# A Minibinder Against a Four Helix Bundle from Roseibacillus

A methionine, with a lysine one helical turn away, marked one end of the binding site on the target, a four helix bundle protein from Roseibacillus. Against it lay the only tryptophan of a 67-residue minibinder. All structures and effects on binding described here were computed, and none was tested experimentally.

Target sequence: MAKGTQYELQERTYQFAVSVRRVLSEEDLPPVCWEDSKQLLRSSGSVGANYIEANDSLSQRDKIYRMRVARKEASESRHWARLLSQTLPASLRDEMATIEDEADQLARILTTIVKKLPPAE

Starting binder sequence: NPGESRAERAVDLLRIFWQDPSKDTARAILPQLERLLAASDGSSDDDANDDTIVRIVRDQVLGKLAQ

Co-folded model of the target and the binder:
């Protein structure tokens, strides 16, 4: 199979979600982190899920909508990761900062794409 | 459009593809996407970002052709 033709962004968003789950499962988390961690788990999984739906959707309107949701979820993931990078146990903070950076990069990529797309109708 | 980045041109092609996501449309626009990748000079952060966007759009088009 040709490399780079297997939906690079789909794989990248999948690996992003995996990295979130790996970091958050490395040790018990203090109670202050519990809600933010739940939110990051949901949002990080949703980036790729909505990108998959954009790829599979049959209408342009649904494709555009799903891309905008993927962007929103990437931005939200950056927010939760940024909070967690300040509140997680010190042992996990560098890894969470890496997650925040990837969420930011995904959000920037998706923002560039959606800015040129027409409003969903 | 004069002044459009390679990323902006790629997203314009994505809009066209998504309006009619057929194999025929994919075949018509794939060469344009490949020319956008070939036009990369590889020398700046903006150019690397544009490459990423062009590849994302090309993946959409190649995905249809693989069906």
């Amino acid at each position: 199979m040709a490399k780079g033709t297997q939906y690079e962004l789909q794989e990248r968003t999948y690996q992003f979600a995996v990295s979130v789950r790996r970091v958050l499962s490395e040790e018990d988390l203090p109670p202050v982190c519990w809600e933010d961690s739940k939110q990051l788990l949901r949002s990080s999984g949703s980036v790729g899920a909505n990108y998959i739906e954009a790829n599979d959707s049959l209408s342009q309107r649904d494709k555009i909508y799903r891309m905008r949701v993927a962007r929103k979820e990437a931005s939200e993931s950056r927010h939760w990761a940024r909070l967690l990078s300040q509140t997680l146990p010190a042992s996990l903070r560098d890894e969470m900062a890496t997650i925040e950076d990837e969420a930011d990069q995904l959000a920037r990529i998706l923002t560039t794409i959606v800015k040129k797309l027409p409003p969903a109708e | 459009n004069p002044g459009e980045s390679r990323a902006e041109r790629a997203v314009d092609l994505l809009r066209i593809f998504w309006q009619d996501p057929s194999k025929d449309t994919a075949r018509a626009i794939l060469p344009q996407l490949e020319r956008l990748l070939a036009a990369s000079d590889g020398s700046s952060d903006d150019d690397a970002n544009d490459d990423t966007i062009v590849r994302i759009v090309r993946d959409q088009v190649l995905g249809k052709l693989a069906q």

Binder helix 1 presented E8, V11, R15 and W18, mainly to the target's C-terminal stretch from I113 to P118. On binder helix 3, T52, I53 and I56 lay against target I109, T112, I113 and L9, while R55 and D59 met the target's N-terminal loop and Q60 hydrogen-bonded to target Y51 and N55. Each trial mutated the best binder so far, called the parent.

## Helix 1 around the tryptophan

Trial 1 changed R to M at position 15 and W to F at position 18. Taken alone, this result suggested that the variant may well bind far less tightly than the parent. On helix 1, R15 had rested against target L117 and P118, while W18 had spanned target Q60, K63, I64, M67 and L117. The variant could not be placed reliably on the target. Phenylalanine's smaller ring may have covered that broad patch poorly, although the methionine could also have contributed.

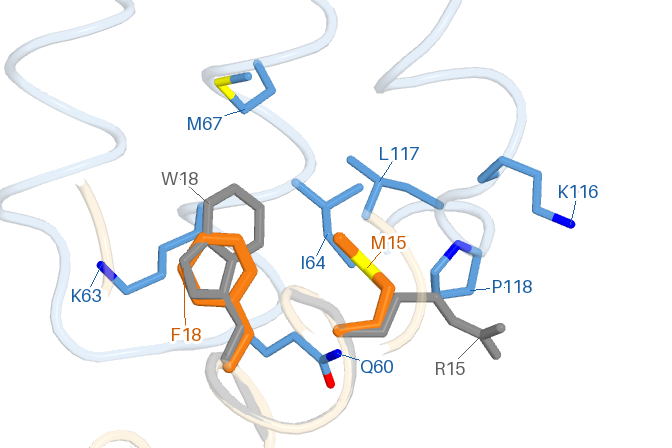
Binder W18F and R15M, laid onto the parent's pose near target K63, M67, L117 and P118, with old side chains gray, new ones orange and target residues blue. Dashes in these pictures mark polar contacts in a single prediction; the discussion ignores those that don't recur across predictions.

Trial 2 changed R to K at position 15 and D to N at position 59. The variant's predicted affinity decreased. K15 kept target L117 and hydrogen-bonded to the backbone of target K116, but left P118. On helix 3, N59 touched target T5 and Q6, giving up the aspartate's contact with target Y7 and its hydrogen bond to the backbone of target E8. Binder R55 lost its salt bridge to that glutamate too, so removing a nearby negative charge brought no evident reward.

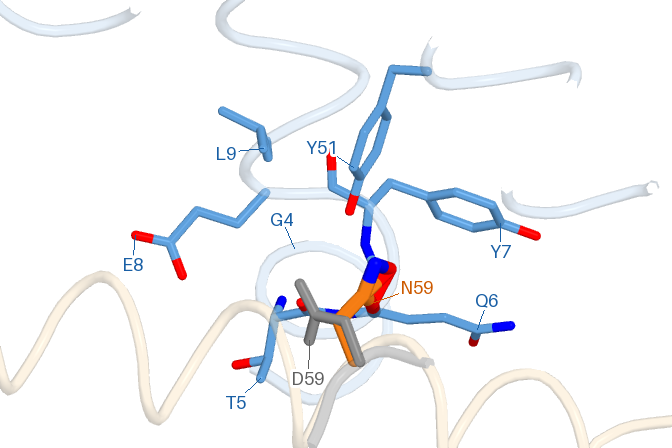
Binder D59N beside target T5, Q6, Y7 and E8.

Trial 3 changed E to P at position 4 and W to L at position 18. The predicted consequence was greatly weakened binding. No dependable pose emerged. Proline could not replace the salt bridge from E4, in the binder's opening loop, to target K116, and leucine, though hydrophobic, lacked the tryptophan's wide, flat face.

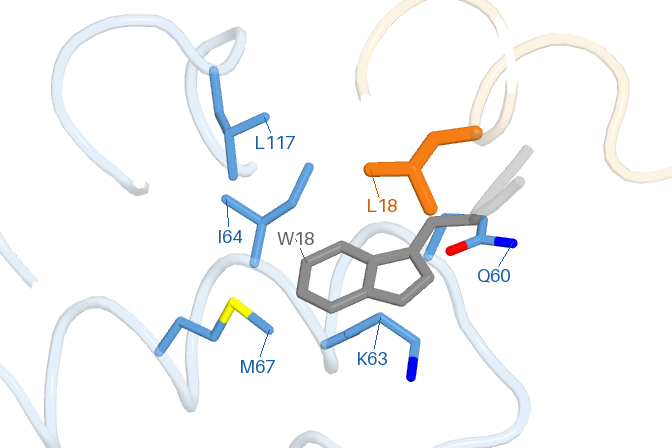
Binder W18L with target Q60, K63, I64, M67 and L117.

Trial 4 changed A to I at position 7 and W to G at position 18. Of the two, parent and variant, the better predicted binder was the parent, by far. A7, on helix 1, had only grazed target T112. Glycine removed the side chain at position 18 altogether and tends to destabilize helices, making it the likelier reason that the complex could not be modeled with confidence.

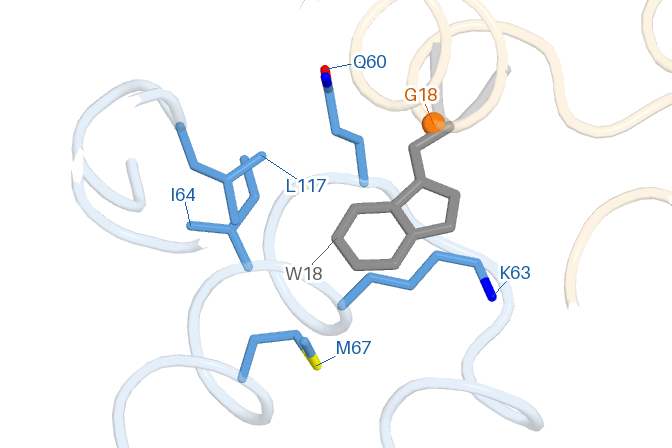
Binder W18G, laid onto the parent's pose near target K63, I64, M67 and L117.

## The paired faces of helices 1 and 3

Trial 5 changed D to E at position 12 and I to H at position 56. Against the parent, modeled binding was weaker. E12, on helix 1, lost the aspartate's marginal contact with target K116. H56, on helix 3, kept the isoleucine's partners, target L9 and I113, and added a hydrogen bond to target Y51. However, binder V11 left target L117 and binder W18 left target M67. A polar ring between aliphatic residues may have disturbed the neighboring packing.

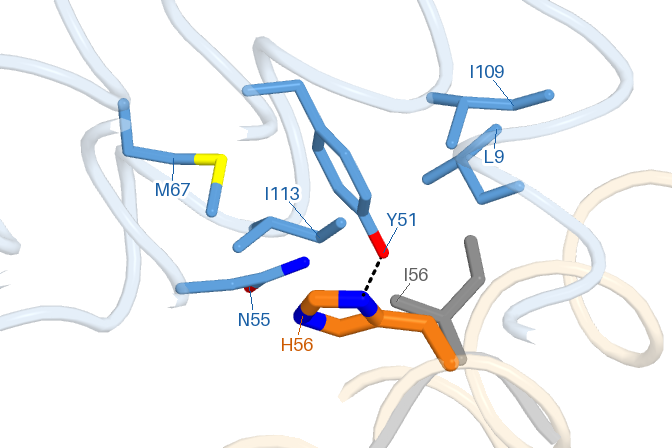
Binder I56H among target L9, Y51, I109 and I113.

Trial 6 changed R to M at position 55 and D to I at position 59. On this prediction alone, the variant may well bind less tightly than the parent. Both new helix 3 side chains lay against target Y7, and I59 also touched target E8. Neither could reproduce the old salt bridge and backbone hydrogen bond to that glutamate, and binder I56 slipped off target I113. Extra hydrophobic contact with the loop apparently did not repay these losses.

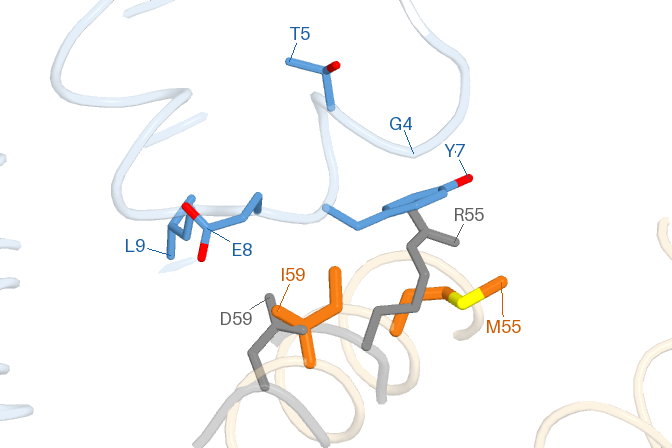
Binder D59I and R55M beside target Y7, E8 and L9.

Trial 7 changed E to S at position 8 and R to A at position 15. The variant's computed affinity was about maintained, and the parent was kept. Binder S8 still touched target K116. A15 retained target P118, lost L117 and made a backbone hydrogen bond to target Q60. Neither long, charged side chain on helix 1 seemed essential in this pose.

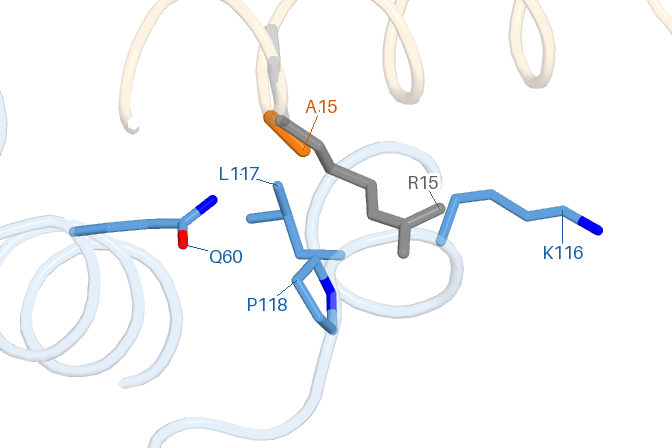
Binder R15A with target Q60, K116, L117 and P118.

Trial 8 changed E to D at position 4 and W to E at position 18. The expected consequence was sharply weakened binding. Again no trustworthy pose was found. Aspartate preserved the charge that had faced target K116, whereas glutamate put a charge against target I64, M67 and L117. All four replacements of W18 had now fared very poorly with different accompanying mutations, which pointed to the tryptophan as an anchor.

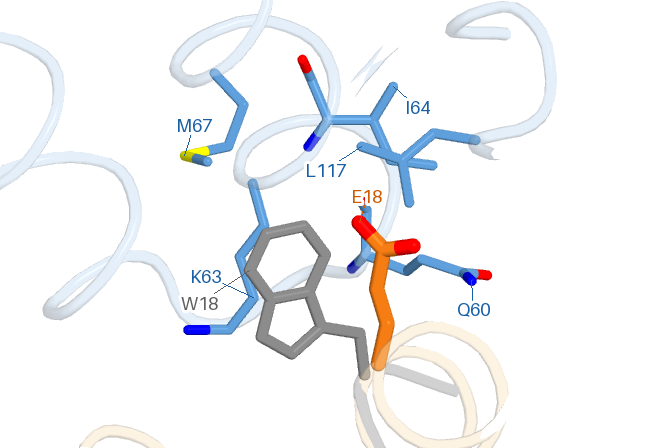
Binder W18E, laid onto the parent's pose near target K63, I64, M67 and L117.

Trial 9 changed R to L at position 15 and Q to E at position 60. Of the two designs, the better predicted binder was the variant, which became the parent. L15 packed against target K116 and L117, a suitably nonpolar setting given the lysine's hydrocarbon stem. Binder E60 left target Y51 and N55 to touch target E8 and hydrogen-bond to the backbone of target L9, where a carboxylate could accept from an amide.

The pose also shifted. Binder V11 reached target T112, L14 reached target I113, and W18 traded target Q60 and K63 for Y51. The gain could not be assigned to either mutation alone.

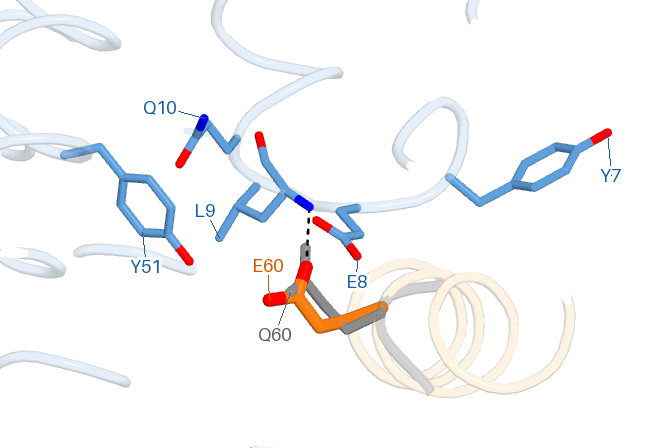
Binder Q60E near target E8, L9 and Y51, with the old binder laid onto the new pose.

## Helix 3 along the target's N-terminal and C-terminal segments

Trial 10 changed D to K at position 59 and E to K at position 60. Relative to the new parent, predicted binding was much weaker. D59 had touched target Y7, and E60 had held the backbone of target L9. The variant had no reliable pose. Although lysines might seem to complement target E8, they could not accept a hydrogen bond from the backbone, and they may have been repelled by target R12.

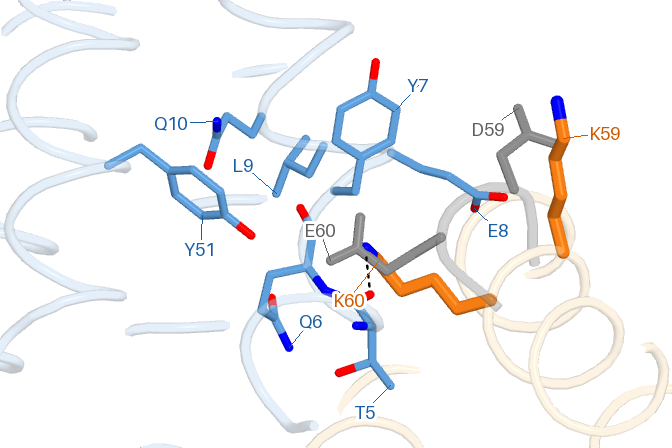
Binder E60K and D59K beside target Y7, E8 and L9.

Trial 11 changed L to V at position 15 and I to L at position 53. Taken alone, the modeling suggested that this variant may well bind far less tightly than the parent. L15 had lain on target K116 and L117, and I53 on target R108 and I109. Both mutations kept hydrophobicity but altered branching, and the binder no longer settled convincingly. Shape may have mattered, but the contacts did not reveal at which position.

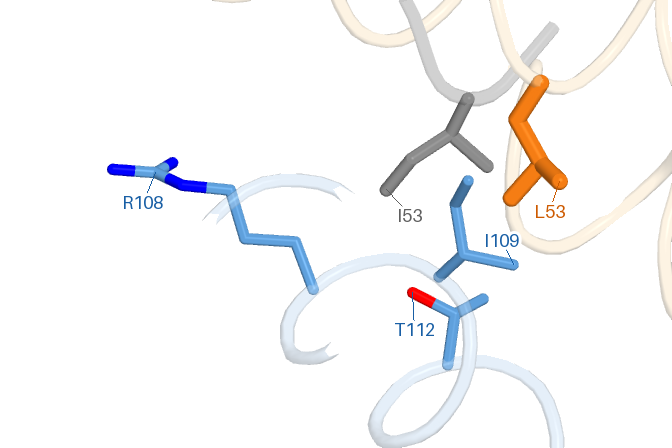
Binder I53L with target R108, I109 and T112.

Trial 12 changed N to Y at position 49 and I to E at position 56. The variant's predicted affinity fell steeply. N49 had touched target R108, while I56 had packed against target R12 and I109. Glutamate might have paired with R12, but no credible pose resulted. Burying a charge beside I109 was a plausible cost, as was the tyrosine's bulk.

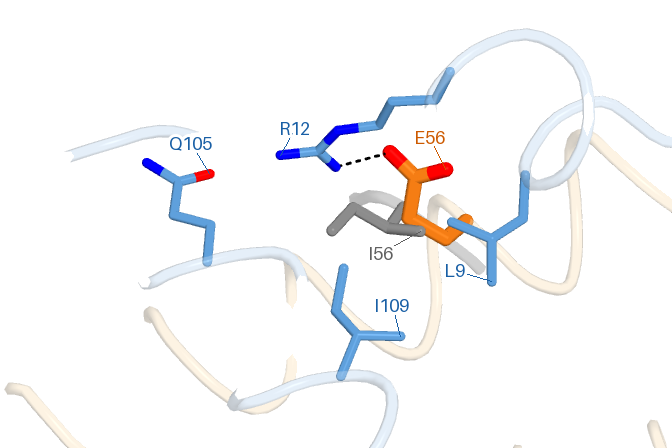
Binder I56E among target L9, R12, Q105 and I109.

Trial 13 changed I to Y at position 56 and E to K at position 60. The computed consequence was severely weakened binding. The variant's placement was uncertain. Tyrosine may have crowded the space beside target I109, and lysine again removed the acceptor for the backbone of target L9. Histidine, glutamate and tyrosine at position 56 had all accompanied setbacks, consistent with a preference for an aliphatic side chain.

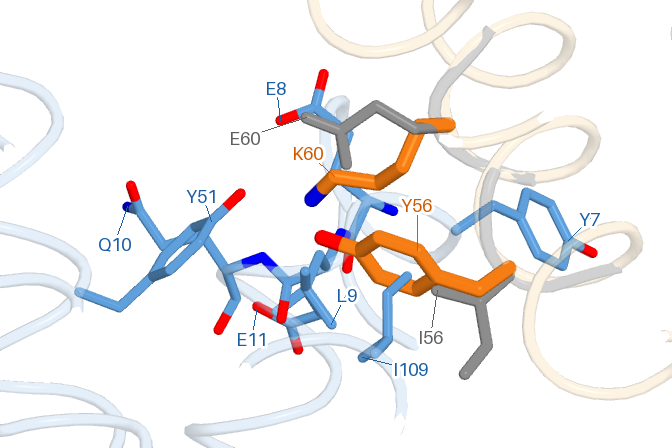
Binder I56Y and E60K, laid onto the parent's pose near target E8, L9, Y51 and I109.

## The ends of helix 3

Trial 14 changed I to V at position 53 and Q to H at position 67. Between parent and variant, the better predicted binder was the variant, and both mutations were carried forward. V53 kept target R108 and I109 with a smaller, still beta-branched side chain. H67, at the binder's C terminus, packed against target T5, where glutamine had only brushed target G4. Binder N49 gained a hydrogen bond to target R108, and binder E8 reached target K115. The valine may have allowed closer seating, though its effect was not isolated.

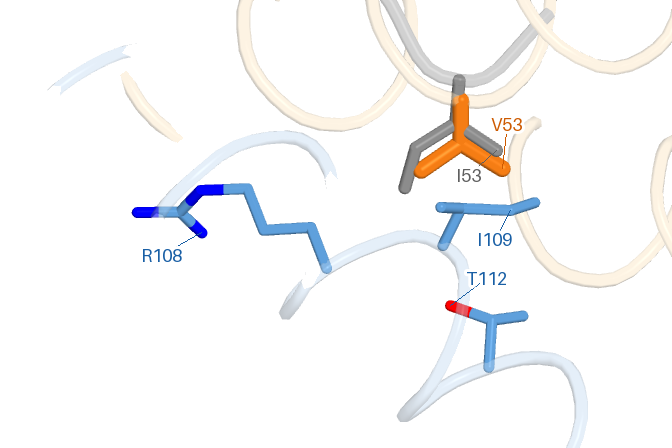
Binder I53V with target R108, I109 and T112.

Trial 15 changed N to F at position 49 and V to I at position 54. Compared with the parent, modeled binding was weaker. F49 packed against target R108 and I109 but could not keep the asparagine's hydrogen bond to R108. Position 54 made no lasting target contact in either design. The pose moved, parting binder L15 from target L117, T52 from target Q105, and V53 from target R108.

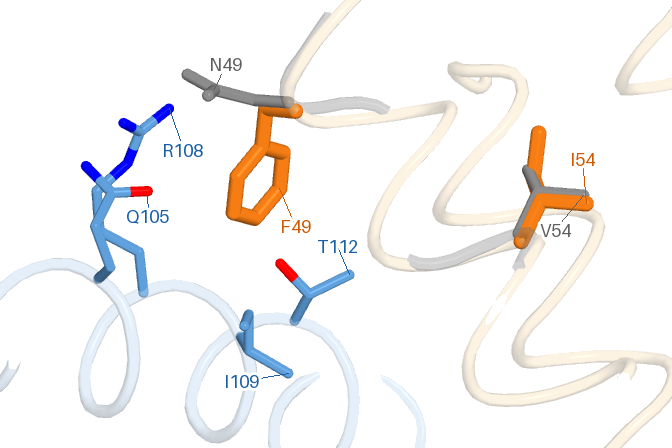
Binder N49F and V54I near target Q105, R108 and I109, with the old binder laid onto the new pose.

Trial 16 changed E to D at position 4 and N to F at position 49. Judged on this prediction alone, the variant may well bind as tightly as the parent, which was retained. D4 kept the salt bridge to target K116, and F49 again exchanged a hydrogen bond for packing. In the shifted pose, binder E8 lost its salt bridge to target K115, while binder D46 formed one with target R108, perhaps in compensation.

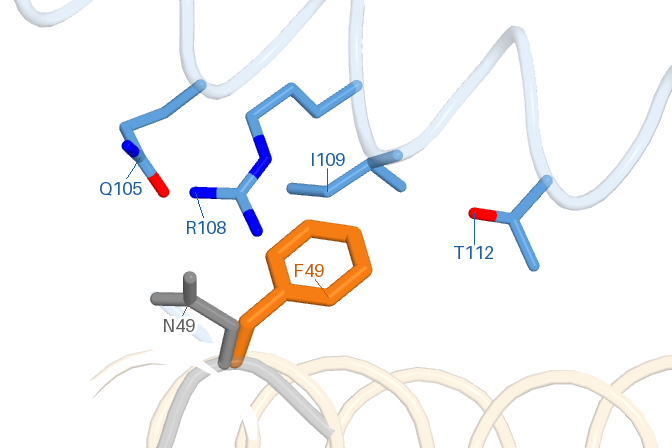
Binder N49F near target R108 and I109, with the old binder laid onto the new pose.

Trial 17 changed D to E at position 24 and T to I at position 52. The variant's predicted affinity increased, and it became the parent. Position 24, on helix 2, stayed clear of the target. I52 touched target Q105 as threonine had, but offered more nonpolar surface and a better helix propensity. Binder E60 meanwhile lost a hydrogen bond to the backbone of target E8 and sat close to its like charge, so the contacts alone did not explain the gain.

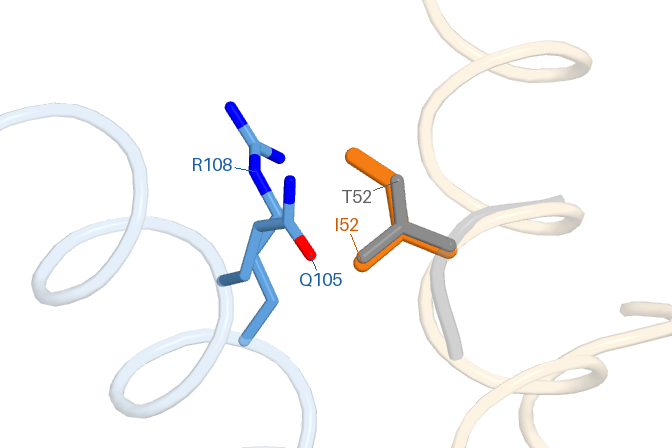
Binder T52I beside target Q105 and R108.

Trial 18 changed E to D at position 4 and N to F at position 49, now in the parent carrying I52. The predicted consequence was weakened binding. D4 still paired with target K116, and F49 again packed on target R108 and I109 without the hydrogen bond. The pose shifted, and binder I52 left target Q105, W18 left target Y51, and E8 left target K115. A pair that had been neutral in trial 16 was thus costly here, possibly because the displacement forfeited what I52 offered.

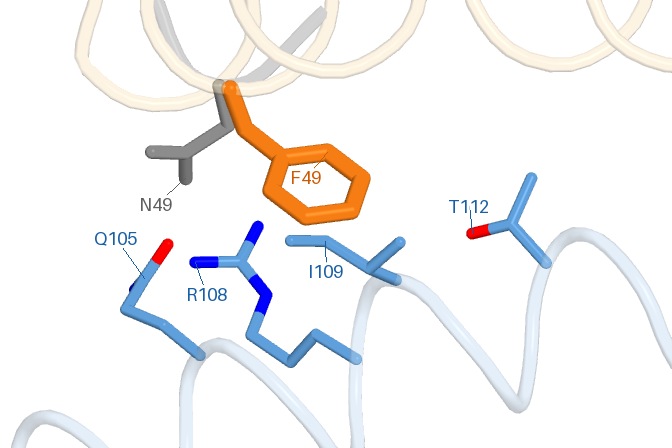
Binder N49F near target Q105, R108 and I109, with the old binder laid onto the new pose.

Trial 19 changed D to E at position 59 and L to E at position 62. Of the two designs, neither was predicted to bind appreciably better, so the parent stood. D59 had only skimmed target Q6 and Y7, whereas the longer E59 formed a salt bridge with target R12. E62 lost the leucine's faint contact with target Q6. Exposed salt bridges often yield little, because water competes for both charges.

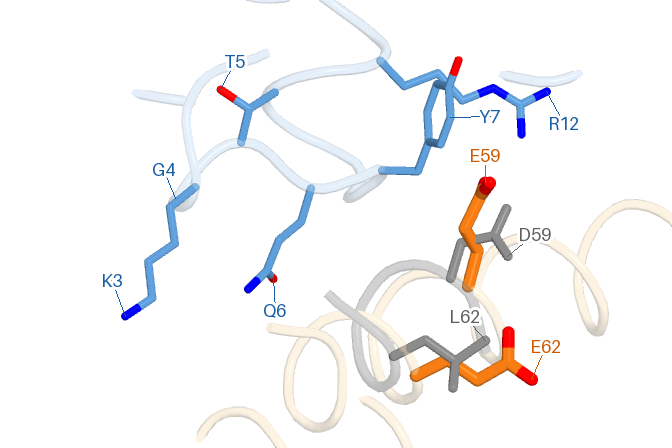
Binder D59E and L62E near target Q6, Y7 and R12.

## What the target asked of a binder

The best design came from trial 17 and carried R15L, D24E, T52I, I53V, Q60E and Q67H. It had a confidently modeled interface and was predicted to bind far better than the starting design.

Final binder sequence: NPGESRAERAVDLLLIFWQDPSKETARAILPQLERLLAASDGSSDDDANDDIVVRIVRDEVLGKLAH

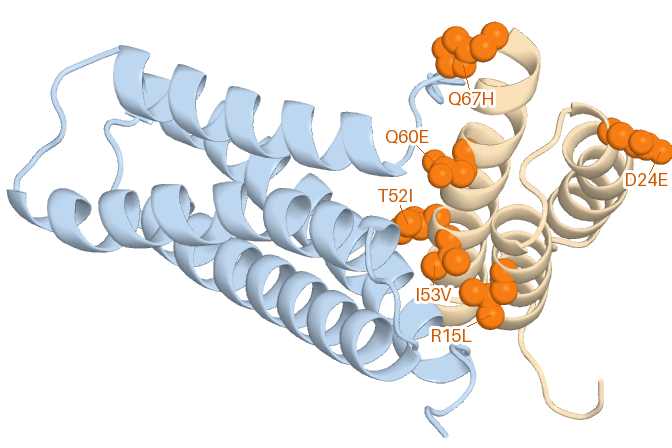
The final complex, with the target pale blue, the binder pale orange and side chains that differ from the start shown as orange spheres.

On binder helix 1, the predictions favored a tryptophan at position 18, which finally lay against target Y51, K63, M67 and I113. Beside it, aliphatic V11, L14 and L15 together covered target T112, I113, K116 and L117. Acidic binder residues E4, E8 and D12 formed a rim of salt bridges with target K115 and K116.

On binder helix 3, the predictions favored beta-branched hydrophobic residues: I52 against target Q105, V53 against target R108 and I109, and I56 against target L9, R12 and I109. Hydrogen-bond acceptors flanked them, with binder N49 engaging target R108 and binder E60 the backbone of target L9.

Because mutations came in pairs, these preferences remained inferences. The predictions argued most strongly against replacing W18, and also against lysine at position 60 and charged or aromatic residues at position 56. Aromatic residues at position 49 never accompanied a gain, and neither did removing the negative charge at position 59.